Editing a minibinder against a Caulobacter YCII-related protein

The target is a YCII-related domain-containing protein from an unclassified Caulobacter.

Target sequence: MKYILMMQYPAAGGDVPSMDQWPQAAVQAHMEHLRLFREEFTTSGEMIVTHALAGPDDARFVRARQGAAPEVTDGPFPETKEFLAGYVIVDVDTAERAYYAASRWSEGPGPDGAPLNLPVEVRRIMWASGEDM

Starting binder: DLKKRLFRRVLSIAFRVWRKLQRGEKVDDPEEQEVLRFLPPSFSPSSPYFFFYFAFAVFQYLDRLLDRLDR

Structure prediction before any mutation:
Amino acid sequence: MKYILMMQYPAAGGDVPSMDQWPQAAVQAHMEHLRLFREEFTTSGEMIVTHALAGPDDARFVRARQGAAPEVTDGPFPETKEFLAGYVIVDVDTAERAYYAASRWSEGPGPDGAPLNLPVEVRRIMWASGEDM
Amino acid sequence: DLKKRLFRRVLSIAFRVWRKLQRGEKVDDPEEQEVLRFLPPSFSPSSPYFFFYFAFAVFQYLDRLLDRLDR
């Protein structure tokens, strides 16, 4: 079963200071956590993809217009409190295994060494494009 | 082990790049230039989203170096 794990990060001015304000040892600890997370699920063969996304300043919304050029507008919407920072796709035997993967990613250490516990949205992938036949 | 040591070397290089960009200093060293190439064109070291770009550059460069060791 394939699941998408989507890390939601607070918009600028959230509870977590920007990493440029963290002690270097805290950044090192967080990066080590990410390395171990990637290694665990790559070694088990459950890791399909992991992608970090550009920040919301680069985001655009595109809407088709009948008989005209597409409408392109800046994102995010002004009232947005969180944004998608990155995603992971895992192939796992149970939903609980997907929740475990999400929890491991979520609990990376923060500026004081305590787990950040960032929210990770978990959704099952029901159909993948390109598998038609 | 070797993978952990390489990771720490790459992380050290990425910290030097990060500090130079924060201070407006030139990124002249060839290894630092390799890390810089993995940063998006819109990258700003003062961005509140710097964390994700920094992690991306570290793991992209590490994965490139690990692929070369396989060959």
């Amino acid at each position: 079963m394939k699941y998408i794990l989507m890390m939601q990060y607070p918009a600028a001015g959230g509870d977590v200071p920007s990493m440029d304000q963290w002690p270097q040892a805290a950044v090192q600890a967080h990066m080590e956590h990410l390395r171990l997370f990637r290694e665990e699920f790559t070694t088990s063969g459950e890791m399909i993809v992991t992608h970090a996304l550009a920040g919301p300043d680069d985001a655009r919304f595109v809407r088709a217009r009948q008989g005209a050029a597409p409408e392109v507008t800046d994102g995010p919407f002004p009232e947005t409190k969180e944004f998608l920072a990155g995603y992971v796709i895992v192939d796992v035997d149970t939903a609980e295994r997907a929740y475990y993967a999400a929890s491991r990613w979520s609990e990376g250490p923060g500026p004081d060494g305590a787990p950040l516990n960032l929210p990770v949205e978990v959704r099952r992938i029901m159909w993948a494009s390109g598998e038609d036949m | 082990d070797l993978k952990k040591r390489l990771f720490r070397r790459v992380l050290s290089i990425a910290f030097r790049v990060w500090r130079k960009l924060q201070r407006g200093e030139k990124v002249d060293d060839p290894e630092e230039q390799e890390v810089l190439r993995f940063l998006p064109p819109s990258f700003s070291p003062s961005s509140p989203y710097f964390f994700f770009y920094f992690a991306f550059a570290v793991f992209q460069y590490l994965d490139r170096l690990l692929d070369r060791l396989d060959r």

All the structures and binding effects here come from computation, not measurement.

Does F7→I weaken the starting design's hold on the target? Prediction: Yes, by a lot. The binder's F7, in its first helix, rests against target residues M31, E32 and R35. With isoleucine there, the binder has no reliable placement on the target. Both side chains are hydrophobic, so the ring's reach and flat face may be what matter.

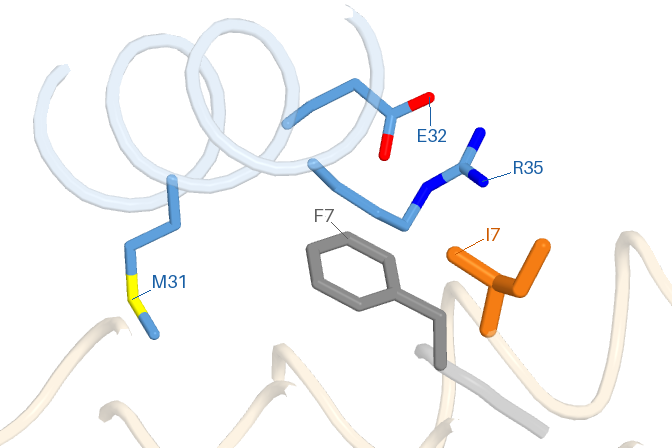
F7→I, with the old side chain in gray, the new one in orange, and target residues M31, E32 and R35 in blue. The close-ups each come from a single predicted structure, whose polar contacts are dashed; a bond that most other predictions lack is treated as absent in the text.

Does the D63→S variant bind less well than the running best? Prediction: Yes, far less well. In the binder's third helix, D63 forms a salt bridge with the target's R38. Serine is shorter and uncharged, and the variant yields no trustworthy pose, which suggests that the charge pair helps anchor the helix. The starting design stays.

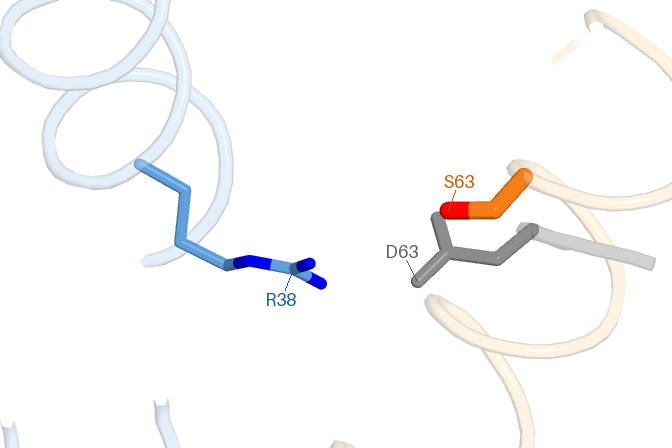
D63→S beside target residue R38.

Would F52→N make a stronger or a weaker candidate? Prediction: Stronger, it seems. The phenylalanine, in the binder's third helix, lies against the target's Y9 and A85. Asparagine touches target Y9 and A52 and makes hydrogen bonds to Y9 and the backbone of L53 and A85. Nearby, binder Y49 trades target F83 for Y9. The amide probably helps by satisfying polar groups that a phenyl ring cannot. This variant becomes the running best.

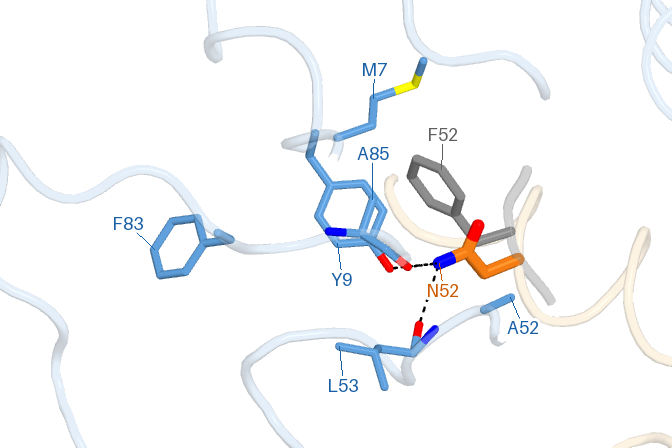
F52→N among target residues M7, Y9, A52, L53, F83 and A85.

Does S12→D + L39→I + Y53→D make this a better binder? Prediction: No, a worse one. The binder's D12 gains a hydrogen bond to target Q24, while loop position 39 has no lasting contact either way. Binder D53 keeps the tyrosine's contacts with target A54 and the G55 backbone, but loses its hydrogen bond to D58. Among other shifts, binder N52 loses its bond to the target's A85 backbone. The cost cannot be assigned to one edit, and the set is dropped.

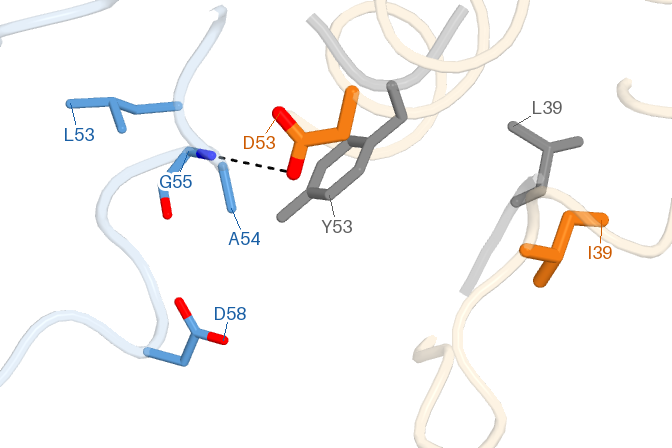
Y53→D and L39→I, with target residues L53, A54, G55 and D58.

What does L11→Q do to affinity for the target? Prediction: Reduces it. Leucine and glutamine both reach from the binder's first helix to the target's Q28 and M31, so the contacts alone don't explain the loss. A polar amide may simply be a poorer neighbor for methionine. Leucine stays.

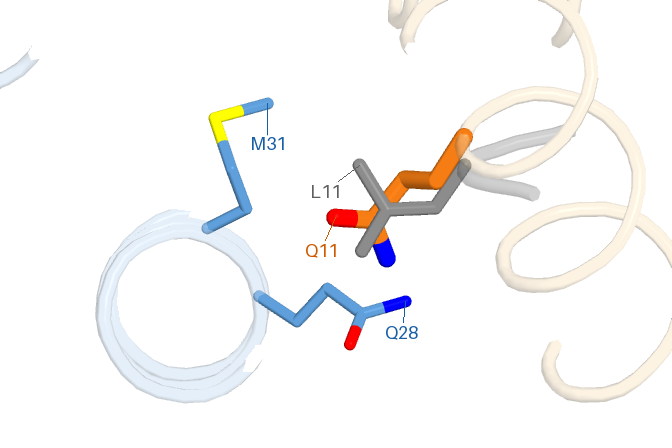
L11→Q next to target residues Q28 and M31.

What happens to binding when the binder carries S12→D + W18→Y + N52→R? Prediction: It probably deteriorates sharply. The pose shifts, and binder R52 lies against target Y9 and F83 without any of the asparagine's hydrogen bonds. The binder's smaller Y18 only grazes target D20, where tryptophan had rested, and D12 finds no steady partner. The missing hydrogen bonds are a plausible cause, though not an isolated one. None of the edits is kept.

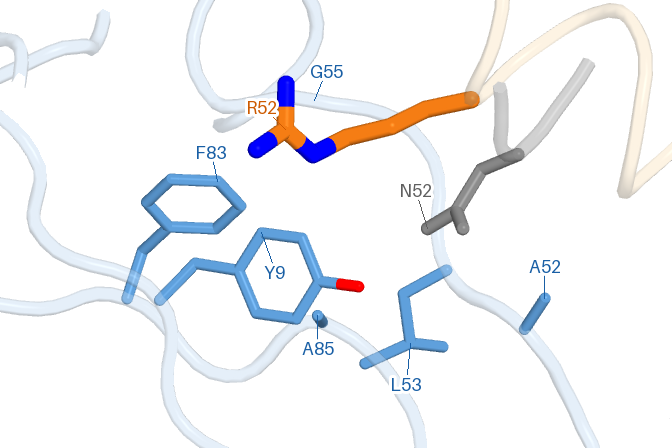
N52→R with target residues Y9, A52, L53, G55, F83 and A85.

Does Y49→K make this a weaker binder? Prediction: Yes, much weaker. At the start of the binder's third helix, Y49 sits against target Y9, G55 and P56. Lysine touches target G55 and D57 and forms a salt bridge with D58, but gives up Y9 and P56. Binder Y53 also loses its hydrogen bond to the target's G55 backbone. The new charge pair apparently cannot replace a ring fitted against this loop, so tyrosine stays.

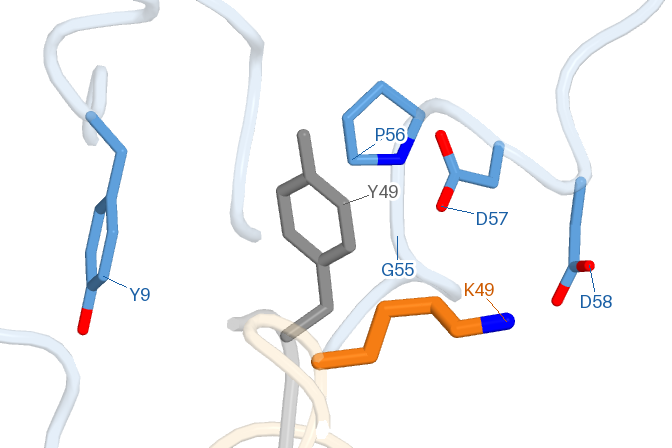
Y49→K with target residues Y9, G55, P56, D57 and D58.

Does the R23→A variant bind less well than the running best? Prediction: No, about as well. Neither side chain at this position in the binder's first helix makes lasting contact with the target, which fits the even result. The running best is unchanged.

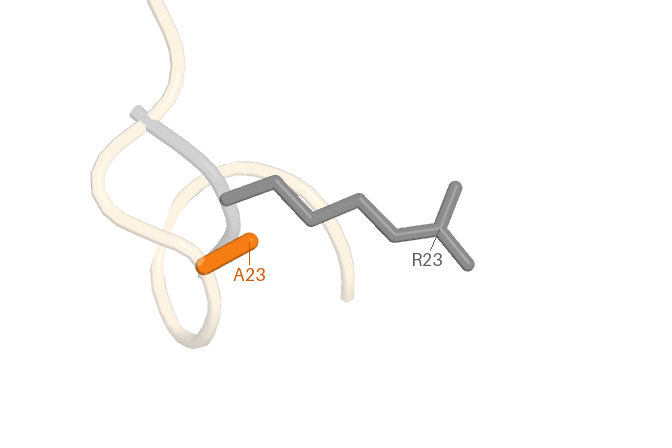
R23→A, with no target residue near enough to draw.

Would R8→S + N52→R + L66→I be a stronger or a weaker candidate? Prediction: Weaker, it seems. Binder positions 8 and 66 have no steady target contact before or after. The binder's R52 touches target Y9 and A85, again without the asparagine's hydrogen bonds. Binder W18 picks up target M19 and V27, while binder F50 lets go of M19. The lost bonds may outweigh the new packing, but the three edits can't be separated, and all are dropped.

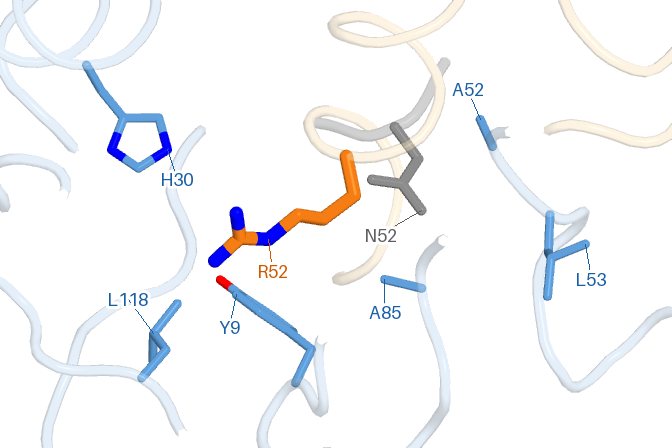
N52→R with target residues Y9, H30, A52, L53, A85 and L118.

Does L11→I + N52→R + A55→M make this a better binder? Prediction: Yes, it does. The pose shifts, and this time binder R52 makes hydrogen bonds to the target backbone at L53 and A85 while resting against F83 and A85. Binder I11 keeps target Q28 but leaves M31, which the new M55 only brushes.

The first helix finds other partners: binder D1 forms a salt bridge with target R35, binder K4 meets target E32, and the backbone of binder R8 bonds to target Q28. Arginine seems to suit position 52 when the pose lets it reach the target's backbone, although no single edit can take the credit. All three enter the running best.

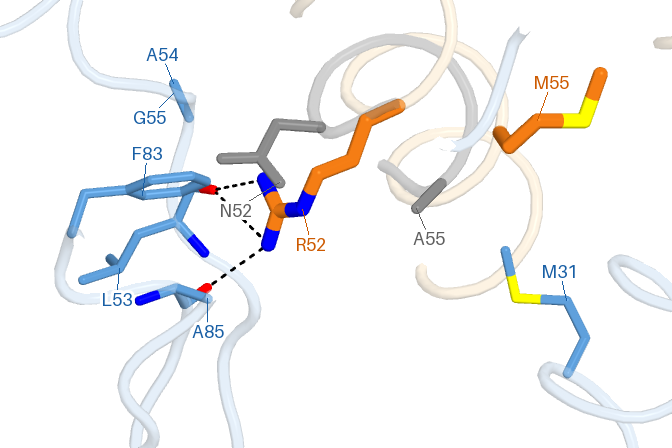
N52→R and A55→M, with the old binder laid onto the new pose, near target residues M31, L53, F83 and A85.

What does K4→E do to affinity? Prediction: Reduces it greatly. The binder's K4 lies against target E32, whereas glutamate leaves that residue and only skims target Q28. The first helix's contacts rearrange, with binder D1 and F7 both losing target R35. Repulsion between the two glutamates is a likely trigger. Lysine stays.

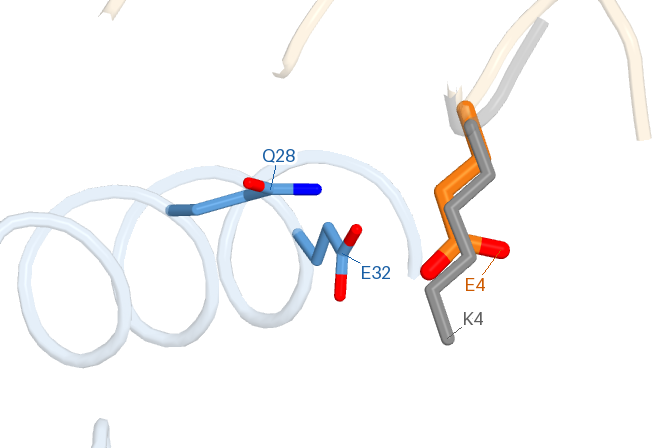
K4→E, with the old binder laid onto the new pose, near target residues Q28 and E32.

What happens to binding when the binder carries Y53→D? Prediction: It probably improves. In the current pose, binder Y53 only touches target A54. Aspartate keeps that contact and adds a hydrogen bond to the target's G55 backbone, although binder loop residues S42 and F43 lose target D58 and G55, respectively. This edit was earlier part of a losing set, but the tyrosine then already made that backbone bond, so there may have been less to gain. D53 joins the running best.

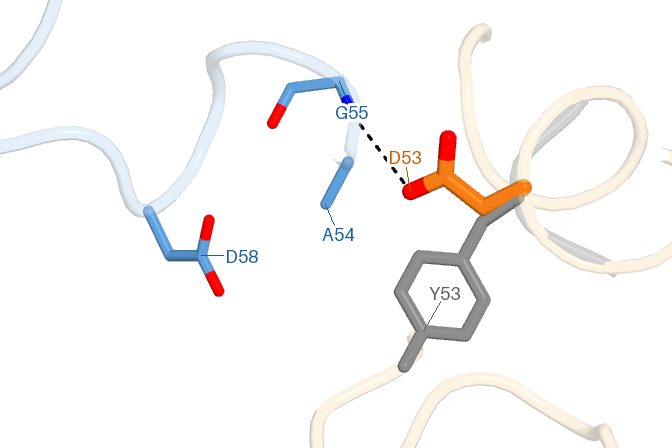
Y53→D beside target residues A54, G55 and D58.

Does R52→L weaken this binder? Prediction: Yes, severely. Leucine nestles against target Y9, M19 and F83, but its side chain cannot make the arginine's hydrogen bonds to the backbone of target L53 and A85. Binder Q60 also loses its hold on target A52. As with the original phenylalanine, hydrophobic contact seems a poor substitute for hydrogen bonds here. Arginine stays.

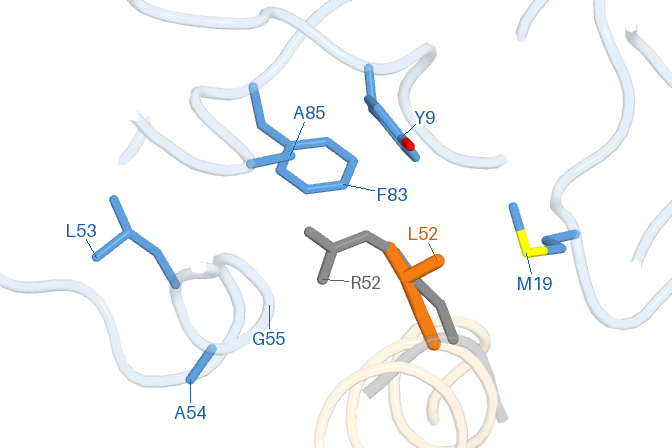
R52→L among target residues Y9, M19, L53, F83 and A85.

Does the D63→Q variant bind less well than the running best? Prediction: Yes, much less well. Glutamine can form hydrogen bonds but lacks the charge for the salt bridge between binder D63 and target R38, and no dependable pose emerges. Two neutral replacements have now fared alike, pointing to the negative charge as the important feature. Aspartate stays.

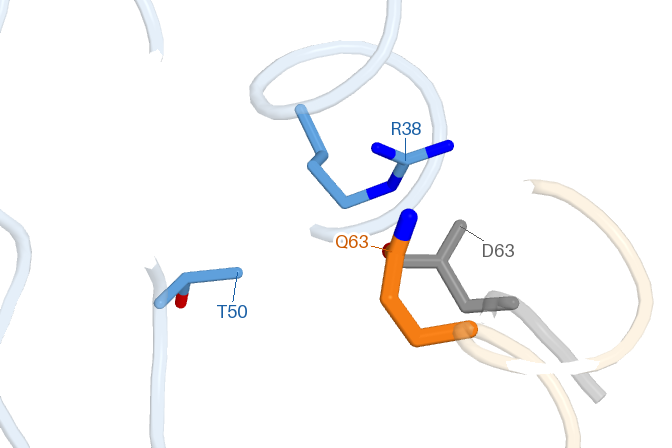
D63→Q, with the variant laid onto the earlier design's pose, near target residues R38 and T50.

Would R8→H + D53→Q + M55→Q be a stronger or a weaker candidate? Prediction: Far weaker, it seems. In a shifted pose, binder Q55 gains a hydrogen bond to target H30 and sits against M31 and L34. However, binder position 8 loses its backbone bond to target Q28, and Q53 only brushes target A54 and G55. The binder's S47 and P48 also release target D57 and A12. Gains at one spot apparently fail to cover these scattered losses, and the set is dropped.

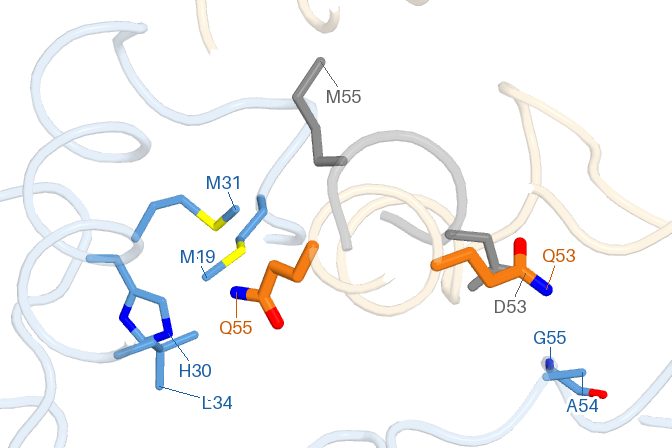
D53→Q and M55→Q with target residues M19, H30, M31, L34, A54 and G55.

Does Q60→F make this a better binder? Prediction: No, it's about the same. In the binder's third helix, Q60 touches target A52 and bonds to its backbone. Phenylalanine trades that bond for broader contact with target L34, T50 and A52, while binder D67 loses its salt bridge to target R38. The changes seem to cancel, and glutamine stays.

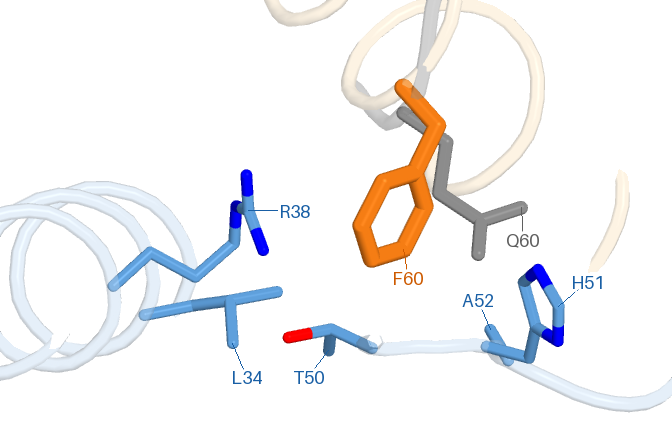
Q60→F with target residues L34, R38, T50, H51 and A52.

What does F15→G + Q60→E + D67→K do to affinity? Prediction: Reduces it steeply. In the running best, binder F15 covers target Q24 and V27, binder Q60 bonds to the target's A52 backbone, and binder D67 pairs with target R38. The variant cannot be placed with confidence. Removing the ring or putting a positive charge near R38 could each hurt, but this trial cannot divide the blame among its edits. None is kept.

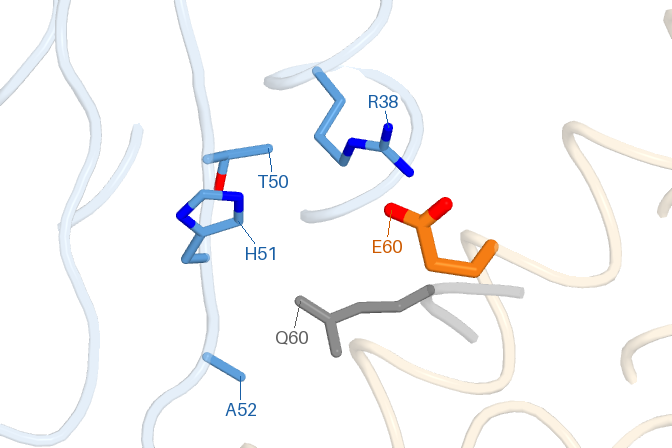
Q60→E with target residues R38, T50, H51 and A52.

What happens to binding with F15→G alone? Prediction: It probably deteriorates badly. Again there is no reliable pose, so this edit is enough to cause a large loss, though that doesn't clear its two former companions. Glycine removes the ring that covered target Q24 and V27, and its flexibility may also loosen the binder's first helix. Phenylalanine stays.

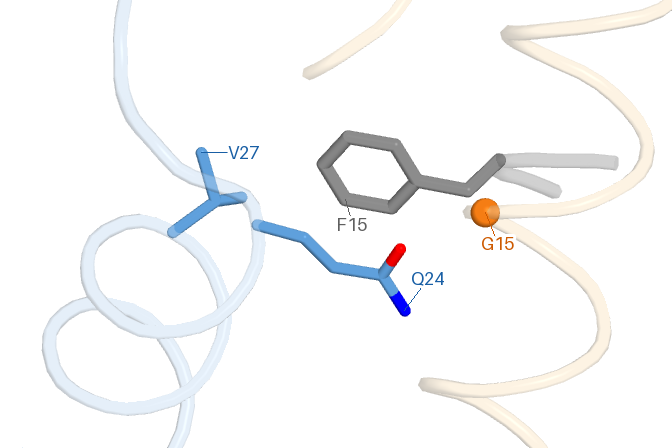
F15→G, with the variant laid onto the earlier design's pose, near target residues Q24 and V27.

Does K4→M make this a weaker binder? Prediction: Yes, a weaker one. Methionine touches target E32 as lysine does, but carries no charge. Binder R8 takes up a salt bridge with that glutamate, while binder K3 comes close to the like-charged target R35. Together with the larger loss for K4→E, this suggests that position 4 prefers a positive charge. The edit is dropped.

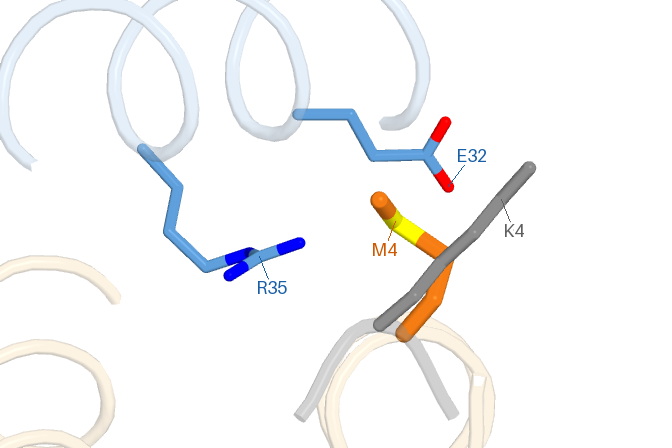
K4→M beside target residues E32 and R35.

The best design overall carries L11→I + F52→R + Y53→D + A55→M. It is predicted to bind far better than the starting design, with a confidently modelled interface.

Final binder: DLKKRLFRRVISIAFRVWRKLQRGEKVDDPEEQEVLRFLPPSFSPSSPYFFRDFMFAVFQYLDRLLDRLDR

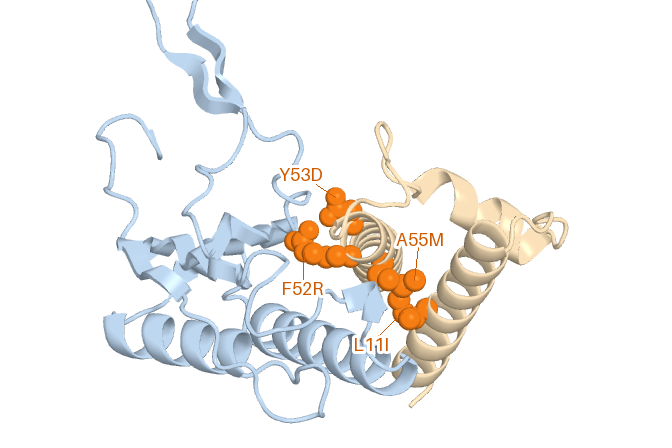
The whole final complex, with the target in pale blue, the binder in pale orange, and side chains that differ from the start as orange spheres.

The predictions favor a binder that grips both the target helix spanning Q24 to R38 and the neighboring strands and loop. Along that helix, they favor phenylalanines at binder positions 7 and 15, a hydrophobic residue at 11, lysine at 4 beside target E32, and aspartate at 63 paired with target R38. Binder F56 and F59 cover target M31 and L34, though neither was edited.

At the strands and loop, they favor an aromatic ring at binder position 49 against target G55 and P56, a hydrogen-bonding side chain at 52 that reaches the backbone of target L53 and A85, and, in the final pose, aspartate at 53 bonded to the target's G55 backbone. They argue against removing the rings at binder positions 7, 15 and 49, neutralizing 63, removing or reversing the charge at 4, and making 52 purely hydrophobic.